Designing a small helical binder against a Bacillales acetyltransferase

This site on a Bacillales acetyltransferase posed the problem of covering a largely greasy, helical surface, rich in leucine and phenylalanine but dotted with histidines and basic side chains. A 69-residue minibinder had to fit that mixture while keeping its own helices packed. All structures and binding effects here were model predictions, and experiments might show something different.

Target sequence: MMKKKFLYELYLSIFNHLFNHLPSYTFRHFLYKRVGKMKIGNKTNIQMGMKIYKPWGIEVGRNTVINNNVVLDGRGKLLIGDNVNISPYVKIYTAEHDVNGSLFDYVEAMVRIEDYAWVSTGSIVLPGVTIGKGAVVASGAVVSKDVDPFTIVGGVPAKKIGTRSTNLNYSLNYRKYFH

Starting binder sequence: DDIAEALASMNDEELKQVVKDLEATGEAILDGDLDEVEKALEEFLKNQSDEKIRKYVAKLLEEVREFMQ

Backbone model:
Amino acid sequence: MMKKKFLYELYLSIFNHLFNHLPSYTFRHFLYKRVGKMKIGNKTNIQMGMKIYKPWGIEVGRNTVINNNVVLDGRGKLLIGDNVNISPYVKIYTAEHDVNGSLFDYVEAMVRIEDYAWVSTGSIVLPGVTIGKGAVVASGAVVSKDVDPFTIVGGVPAKKIGTRSTNLNYSLNYRKYFH
Amino acid sequence: DDIAEALASMNDEELKQVVKDLEATGEAILDGDLDEVEKALEEFLKNQSDEKIRKYVAKLLEEVREFMQ
């Protein structure tokens, strides 16, 4: 229906041009939950400049930090756990077109980012990937395959480059540092 | 870009009004009620004095009205 497409595009325009640029975490989170229908856990901090697709397909746990200028894509469903850090300019996609499809087919695949994962600056997470508990994605990496728990990956395409301590007991509840 | 600067220059009361207008507009869109979307955008435009925000909202209102024809 043309009406539904029009309303969705209007919604995205307002969300991405106005909501995401409000300088108050309190106001942004209020609108994300109430209008965006996002599930956002306590003490989670979503910073300015985010670009979002289908916010009602996104769930974010507690004590998670989502830094400035990230892309969050709920079209294929995006589940982000507790105590996760998403660094600036990270892009997480859950939908893509199949370049080998004769019809340029649209595909959706869930992304899951487990507790204590650390996704570093400028990296890209592709549809269908699970980033395991405590895993680290190094800056600038392109992640096209699952990352095992407590594993450090880097590069394009991302490959294992190390491991992380399993003793992760911290809480990432940084709030009100930048309005 | 220009909208982000306009929002950053607002005081708390101006920001609260923008949030109220965005909430009303967003809820109308989610309900699928084009008449209420038009009404919410008209009220949003009426409540704003910043020229950049007014221009953006006026363009959205024009697009909604054209779609409704």
């Amino acid at each position: 229906m043309m009406k539904k497409k029009f309303l969705y595009e209007l919604y995205l325009s307002i969300f991405n041009h106005l909501f995401n640029h409000l300088p108050s975490y309190t106001f942004r989170h209020f609108l994300y939950k109430r209008v965006g229908k996002m599930k956002i856990g306590n003490k989670t901090n979503i910073q300015m400049g985010m670009k979002i697709y289908k916010p009602w397909g996104i769930e974010v746990g507690r004590n998670t930090v989502i830094n400035n200028n990230v892309v969050l894509d709920g079209r294929g469903k995006l589940l982000i756990g507790d105590n996760v850090n998403i660094s600036p300019y990270v892009k997480i996609y859950t939908a893509e077109h199949d370049v080998n499809g004769s019809l340029f087919d649209y595909v959706e695949a869930m992304v899951r980012i487990e507790d204590y994962a650390w996704v570093s600056t400028g990296s890209i997470v592709l549809p269908g990937v699970t980033i395991g508990k405590g895993a680290v994605v190094a800056s600038g990496a392109v992640v096209s395959k699952d990352v095992d728990p407590f594993t450090i990956v880097g590069g394009v395409p991302a490959k294992k480059i190390g491991t992380r301590s399993t003793n992760l007991n911290y809480s990432l509840n940084y709030r009100k540092y930048f309005h | 870009d220009d909208i982000a600067e306009a929002l950053a220059s607002m005081n708390d009361e101006e920001l609260k009004q923008v949030v109220k207008d965005l909430e009303a507009t967003g809820e109308a869109i989610l309900d699928g009620d084009l008449d209420e979307v038009e009404k919410a955008l008209e009220e949003f435009l009426k409540n704003q004095s910043d020229e950049k925000i007014r221009k953006y909202v006026a363009k959205l209102l024009e697009e909604v009205r054209e779609f409704m024809q």

Each candidate was made from, and compared with, the best design so far. Substitutions always refer to the binder.

The first candidate was Glu23Tyr, in the second helix, where the glutamate lay against target Phe30 and formed a salt bridge with target Arg34. It was predicted to bind more tightly and was carried forward. Tyrosine kept both neighbors and also reached target Val35, so broader nonpolar coverage probably outweighed the lost charge pair.

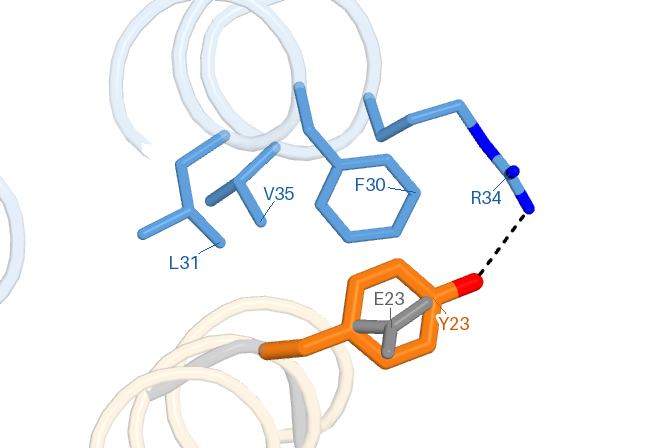
Glu23Tyr beside target Phe30, Arg34 and Val35, with the old side chain gray, the new one orange and target residues blue. In every panel, a dashed line is a polar contact in that particular model; some don't hold up in repeat predictions, and the text doesn't count them.

Next came Lys16Ile and Ile29Trp in the same helix. The lysine had rested on target Phe27, and the isoleucine on target Leu7, Leu10 and Tyr11. Predicted affinity decreased sharply. The tryptophan reached target Trp56 and hydrogen-bonded to the target's Leu7 backbone but left Leu10, while binder Leu30 lost its contacts. Ile16 still met target Phe27, so the bulky indole was the likelier culprit.

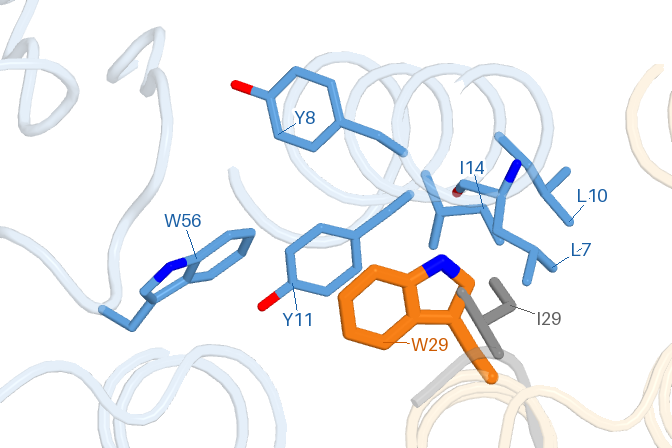
Ile29Trp among target Leu7, Leu10, Tyr11 and Trp56.

Leu22Ile and Phe44Ile altered two binder residues that shared target Leu18, with the leucine also touching target Phe19 and Leu31. The pair was computed to be unfavorable. Ile22 kept the same partners, but Ile44 no longer reached the target. Lost reach or the poorer helical fit of a beta-branched side chain could have been responsible.

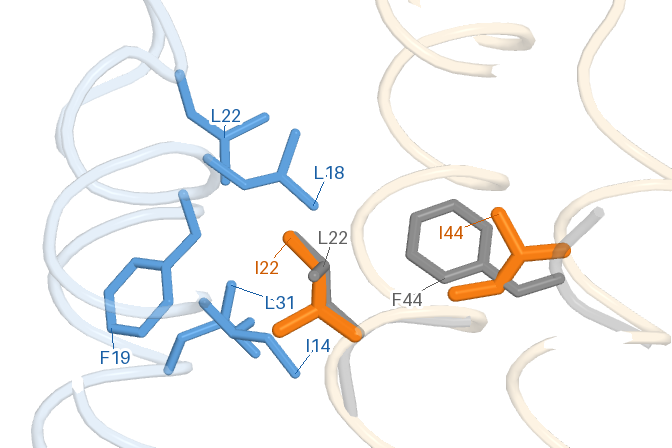
Leu22Ile and Phe44Ile near target Leu18, Phe19 and Leu31.

Another candidate combined Ala4His, Leu7Thr, Tyr23Glu and Phe67Tyr. On the target, the alanine had touched His21, the leucine His21 and Leu22, the tyrosine Phe30, Arg34 and Val35, and the phenylalanine Met2, Lys3 and Phe6. A large predicted loss followed. His4, Thr7 and Tyr67 all formed hydrogen bonds and Glu23 regained its salt bridge, yet packing against target Met2, Leu22 and Val35 vanished. Polar contacts apparently made a poor substitute.

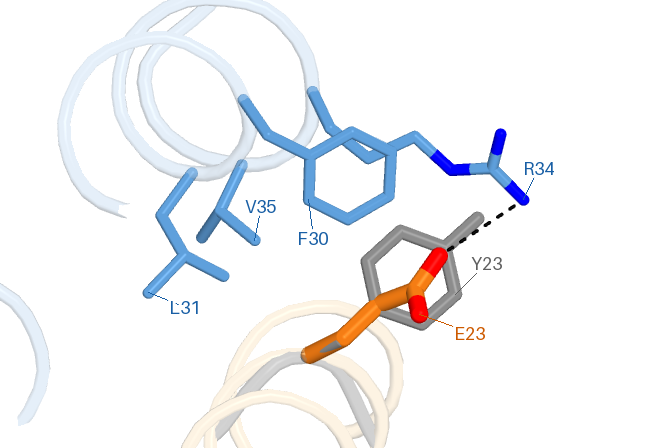
Tyr23Glu beside target Phe30, Arg34 and Val35.

Leu7Ile, Ile29Tyr, Leu30Trp and Glu63Leu were then tried together. Binder Leu7 had covered target His21 and Leu22, positions 29 and 30 flanked target Tyr11, and the glutamate grazed target Phe6. The set was predicted to be severely damaging. No reliable binding arrangement emerged, so crowding by two adjacent aromatic rings remained only a guess.

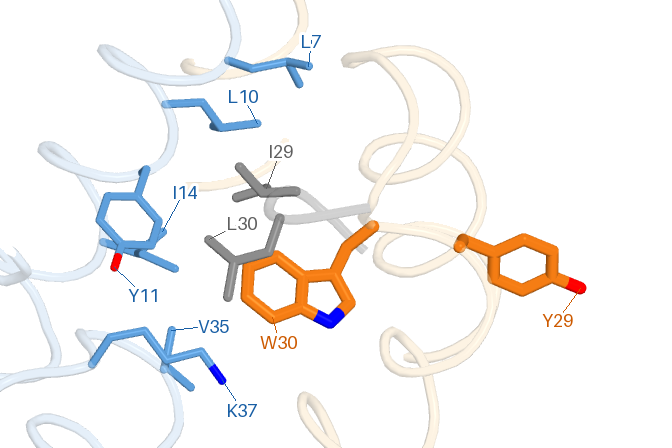
Leu30Trp and Ile29Tyr, overlaid on the earlier design's pose, near target Leu7, Tyr11 and Val35.

Leu30Asp replaced a side chain lying on target Tyr11 and Val35, while Glu63Arg reversed the charge near target Phe6. These were predicted to be tolerated, without a gain, and were not kept. The aspartate only brushed target Tyr11 and Lys37, and the arginine stayed marginal. Position 30 probably sat at the rim, where water could reach a charge.

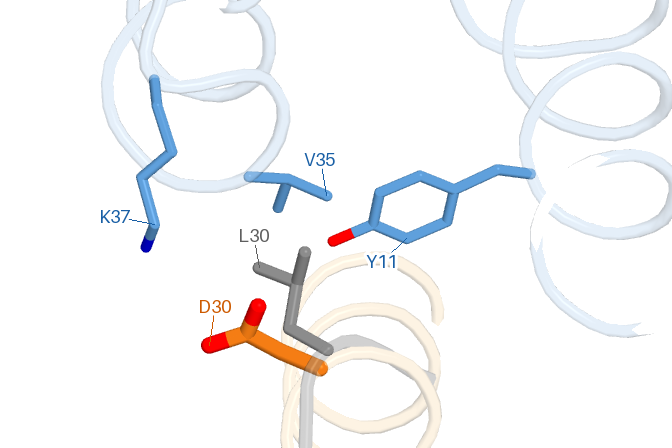
Leu30Asp near target Tyr11, Val35 and Lys37.

Leu7Pro, Val19Ala, Leu22Val and Tyr23Arg changed binder residues that together spanned the target from Leu18 and His21 through Phe27 to Val35. This candidate was predicted to bind much more weakly, and its position on the target was uncertain. Proline may have disrupted the first helix, while the smaller side chains removed nonpolar surface.

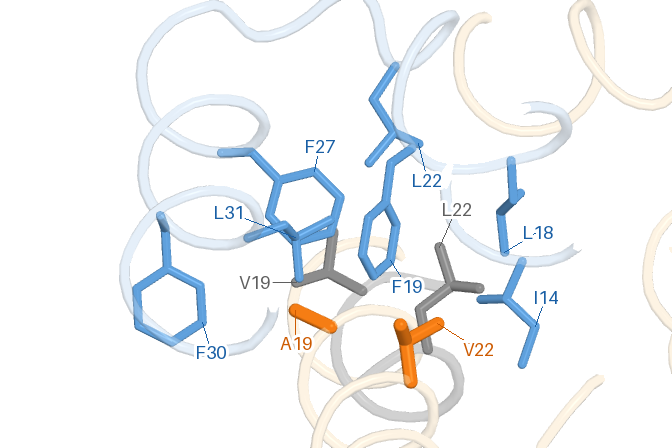
Leu22Val and Val19Ala facing target Leu18, Phe19, Phe27 and Leu31.

Lys16Glu came with Phe67Leu, changing the lysine on target Phe27 and the fourth-helix ring on target Met2, Lys3 and Phe6. The combination was computed to be strongly unfavorable. Glutamate hardly met target Phe27, and leucine retained only target Phe6. Lysine's long aliphatic stem and positive tip may have suited an aromatic face better, though either substitution could have contributed.

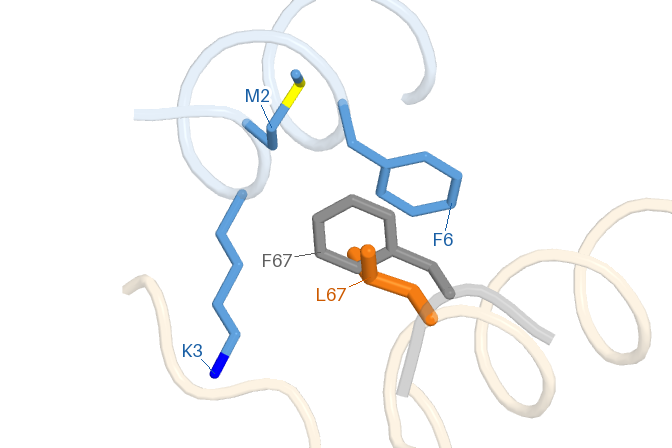
Phe67Leu beside target Met2, Lys3 and Phe6.

The next candidate carried Ile3Tyr, Leu15Met, Lys16Ile and Leu22Ser. Binder Ile3 had touched target Leu18, positions 15 and 16 shared target Phe27, and binder Leu22 met target Leu18, Phe19 and Leu31. Predicted affinity decreased. Tyr3 shifted to hydrogen-bond with target His17, and Met15 and Ile16 kept their partners. Serine retained only target Phe19, probably leaving a greasy hollow underfilled.

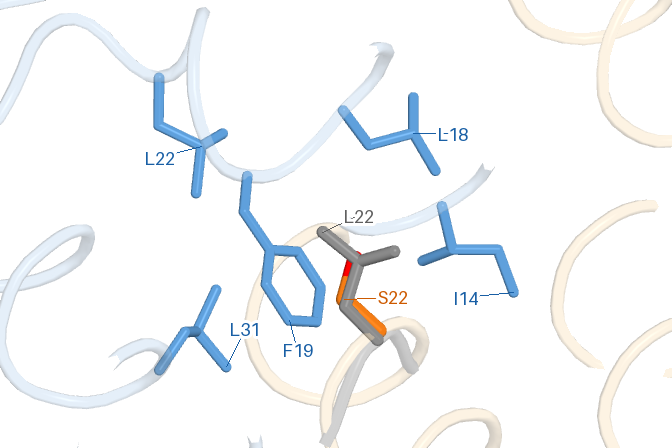
Leu22Ser facing target Leu18, Phe19 and Leu31.

Leu7Gln and Val64Asn put amides in place of the leucine on target His21 and Leu22 and the valine on target Phe6. The result was a large predicted loss, with no dependable model of the complex. Burying amides costs hydration, which may explain it, but the two sites could not be separated.

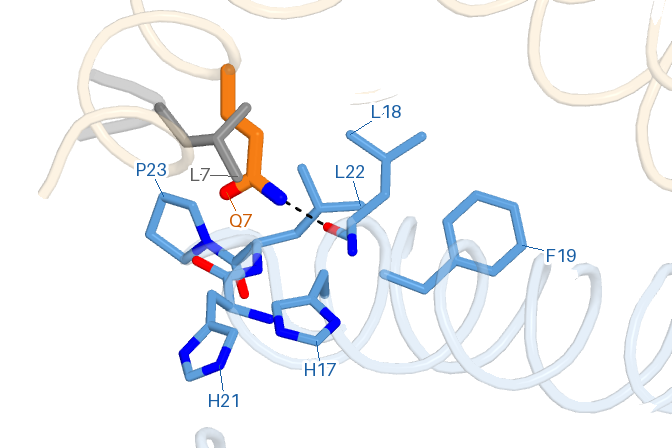
Leu7Gln near target Leu18, His21 and Leu22.

Asp1Ser and Asp12His replaced two aspartates, the first hydrogen-bonded to target His21 and the second without a lasting target contact. They were predicted to be advantageous, and both were carried forward. Serine merely skimmed target His21, whereas His12 settled against target Phe27. That ring contact was a plausible source of the gain, as was shedding negative charge near a basic target.

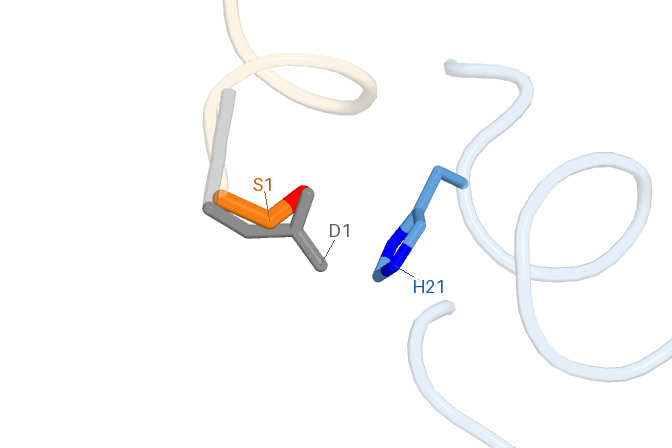
Asp1Ser beside target His21.

Val18Thr changed a residue that just brushed target Leu22, and Phe67His revisited the ring on target Met2, Lys3 and Phe6. Predicted affinity was essentially unchanged, and neither was retained. Thr18 lost contact and His67 kept only target Phe6. Since Leu67 had given up the same partners, this hinted that Lys16Glu mattered in that earlier loss, although histidine's flat ring might simply have fitted better.

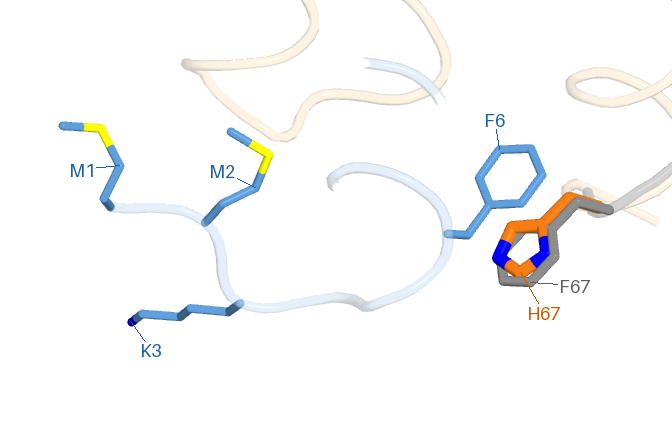
Phe67His near target Met2, Lys3 and Phe6.

Leu7Glu, Leu22Phe, Leu30Phe and Tyr56Gly followed. The first two leucines shared target Leu18, the third lay on target Tyr11 and Val35, and the tyrosine covered target His17 and Leu18 while hydrogen-bonding to target Ser13 and Ile14. Predicted affinity fell steeply, and no convincing bound structure was obtained. A buried charge, crowding or a helix loosened by glycine could each have contributed.

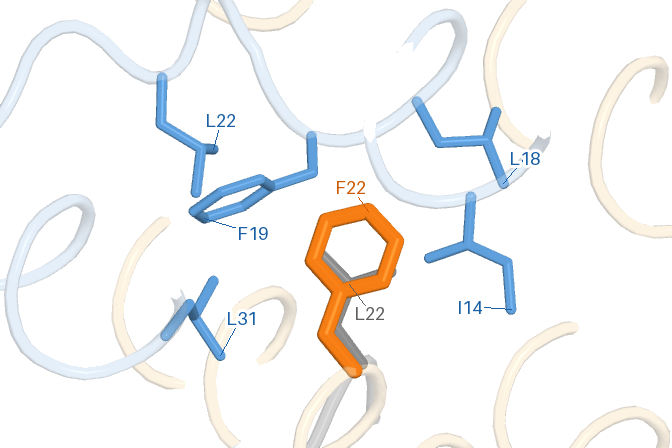
Leu22Phe among target Leu18, Phe19 and Leu31.

Val19Thr, Tyr23Glu, Lys55Arg and Glu63Ala came next. The valine had contacted target Leu22, Phe27, Phe30 and Leu31, and the tyrosine target Phe30, Arg34 and Val35, while the other two made little or no contact. The set was computed to be neutral and was not adopted. Thr19 lost target Leu22, Glu23 traded target Val35 for the salt bridge, and Ala63 met target Phe6. Tyrosine's earlier advantage may have depended on context or been offset here.

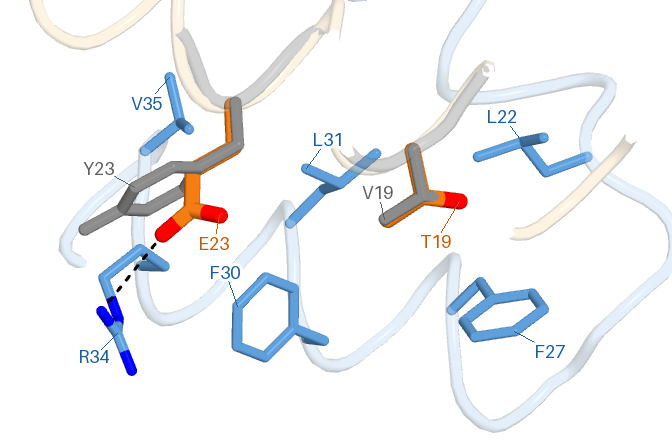
Val19Thr and Tyr23Glu facing target Phe27, Phe30, Leu31 and Arg34.

Val19Ala was then tested alone, shortening the side chain amid target Leu22, Phe27, Phe30 and Leu31. It was predicted to be tolerated, with no real change, so valine stayed. Alanine touched only target Phe27. The valine's extra contacts seemingly added little, or alanine's preference for helices compensated.

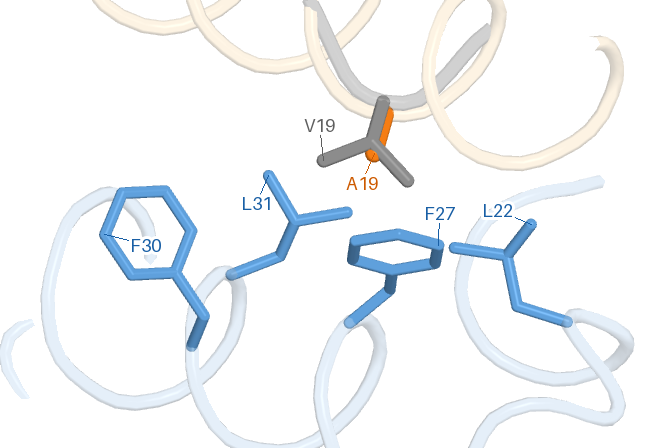
Val19Ala near target Leu22, Phe27, Phe30 and Leu31.

Val19Thr returned at that site with Val37Ile, Leu41Phe and Glu63Lys. In the third helix, Val37 had grazed target Leu7 and Leu10 and Leu41 had no stable contact, while Glu63 skimmed target Phe6. This gave a predicted gain, and all four were carried forward. Thr19 kept target Phe27 and Leu31, and Ile37 and Lys63 remained peripheral. Phe41 and binder Val64 now reached target Leu10, which may have outweighed contacts lost by binder Leu34 and Phe44.

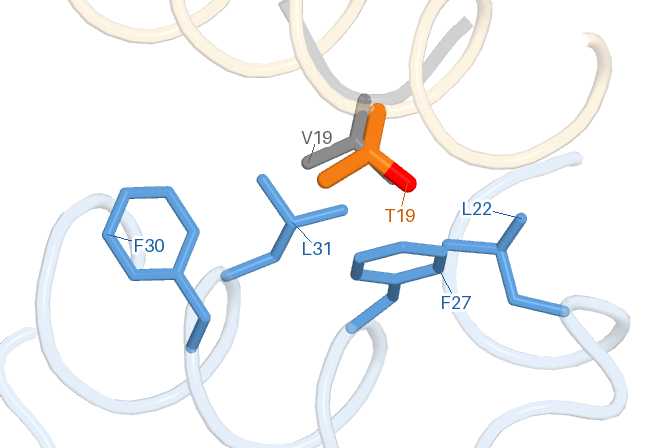
Val19Thr beside target Phe27, Phe30 and Leu31.

Ser1Met and Leu7Ile altered the serine at the edge of target His21 and the leucine on target His21 and Leu22. The candidate was predicted to bind far more weakly. Methionine found no steady partner, while isoleucine kept the old neighbors and added target Pro23. The contacts did not explain the loss, though beta branching might have strained the first helix.

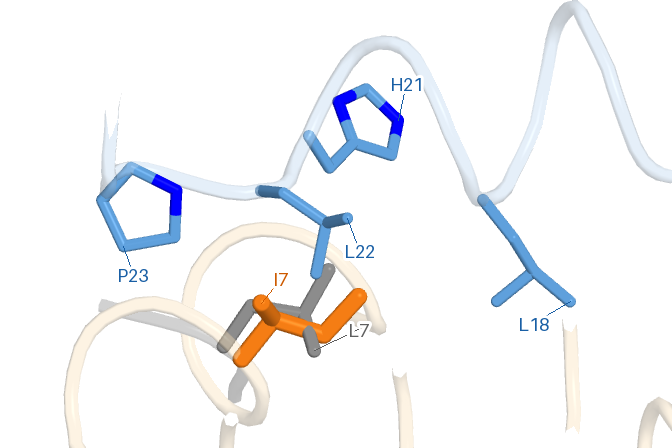
Leu7Ile near target His21, Leu22 and Pro23.

Ala4Ile, Leu7Ile, Val18Ala and Tyr23Ala were also combined. Binder positions 4 and 7 shared target His21, the valine brushed target Leu22, and the tyrosine covered target Phe30, Arg34 and Val35, by now also hydrogen-bonding to that arginine. They were computed to be unfavorable. Both isoleucines stayed in contact, but Ala18 lost touch and Ala23 scarcely reached the target. Removing the ring and adding beta branches were both plausible costs.

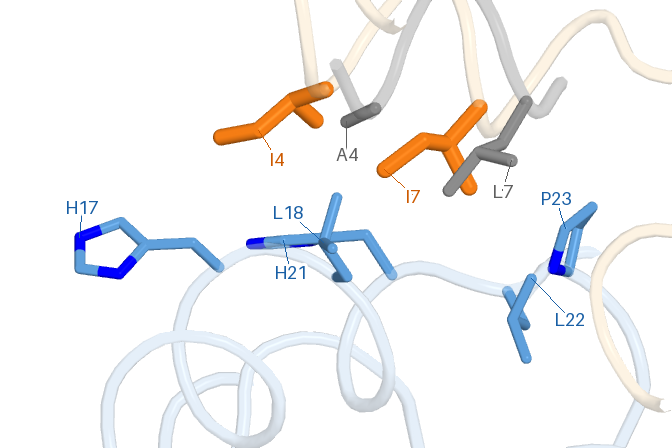
Leu7Ile and Ala4Ile near target Leu18, His21 and Leu22.

The best design overall carried Asp1Ser, Asp12His, Val19Thr, Glu23Tyr, Val37Ile, Leu41Phe and Glu63Lys. It was predicted to bind much more tightly than the starting design, with a confidently modelled interface.

Final binder sequence: SDIAEALASMNHEELKQVTKDLYATGEAILDGDLDEIEKAFEEFLKNQSDEKIRKYVAKLLEKVREFMQ

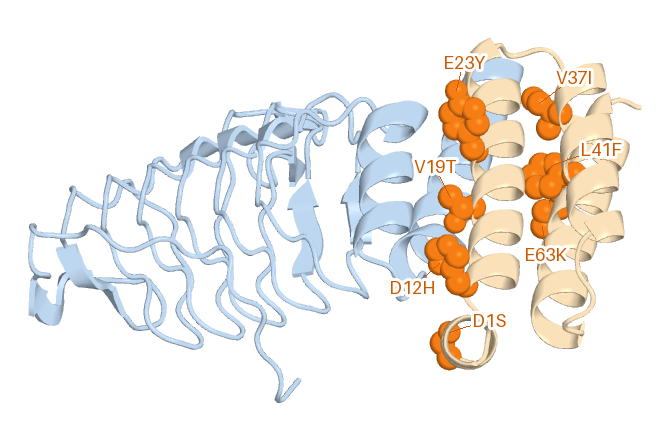
The final complex, with the target pale blue, the binder pale orange and side chains that differ from the start as orange spheres.

The predictions favored well-fitted nonpolar coverage of this target. That meant leucine at binder position 7 against target His21 and Leu22, leucine at 22 against target Leu18, Phe19 and Leu31, and isoleucine at 29 against target Leu7, Leu10 and Tyr11. Every candidate that changed one of these, or binder Lys16 on target Phe27, was predicted to bind more weakly, although always alongside other substitutions.

Rings were favored around that core. Tyrosine at binder position 23, over target Phe30, Arg34 and Val35, gave the only predicted gain traced to a single substitution. Binder His12 on target Phe27 and binder Phe41 on target Leu10 arrived within favorable groups, and binder Tyr56 and Phe67 remained on target Leu18 and Phe6, respectively. Binder positions 19, 30 and 63 were more forgiving, and 67 accepted histidine. The predictions argued against polar residues or isoleucine at 7 and 22, large aromatics at 29, and giving up nonpolar packing merely to add hydrogen bonds.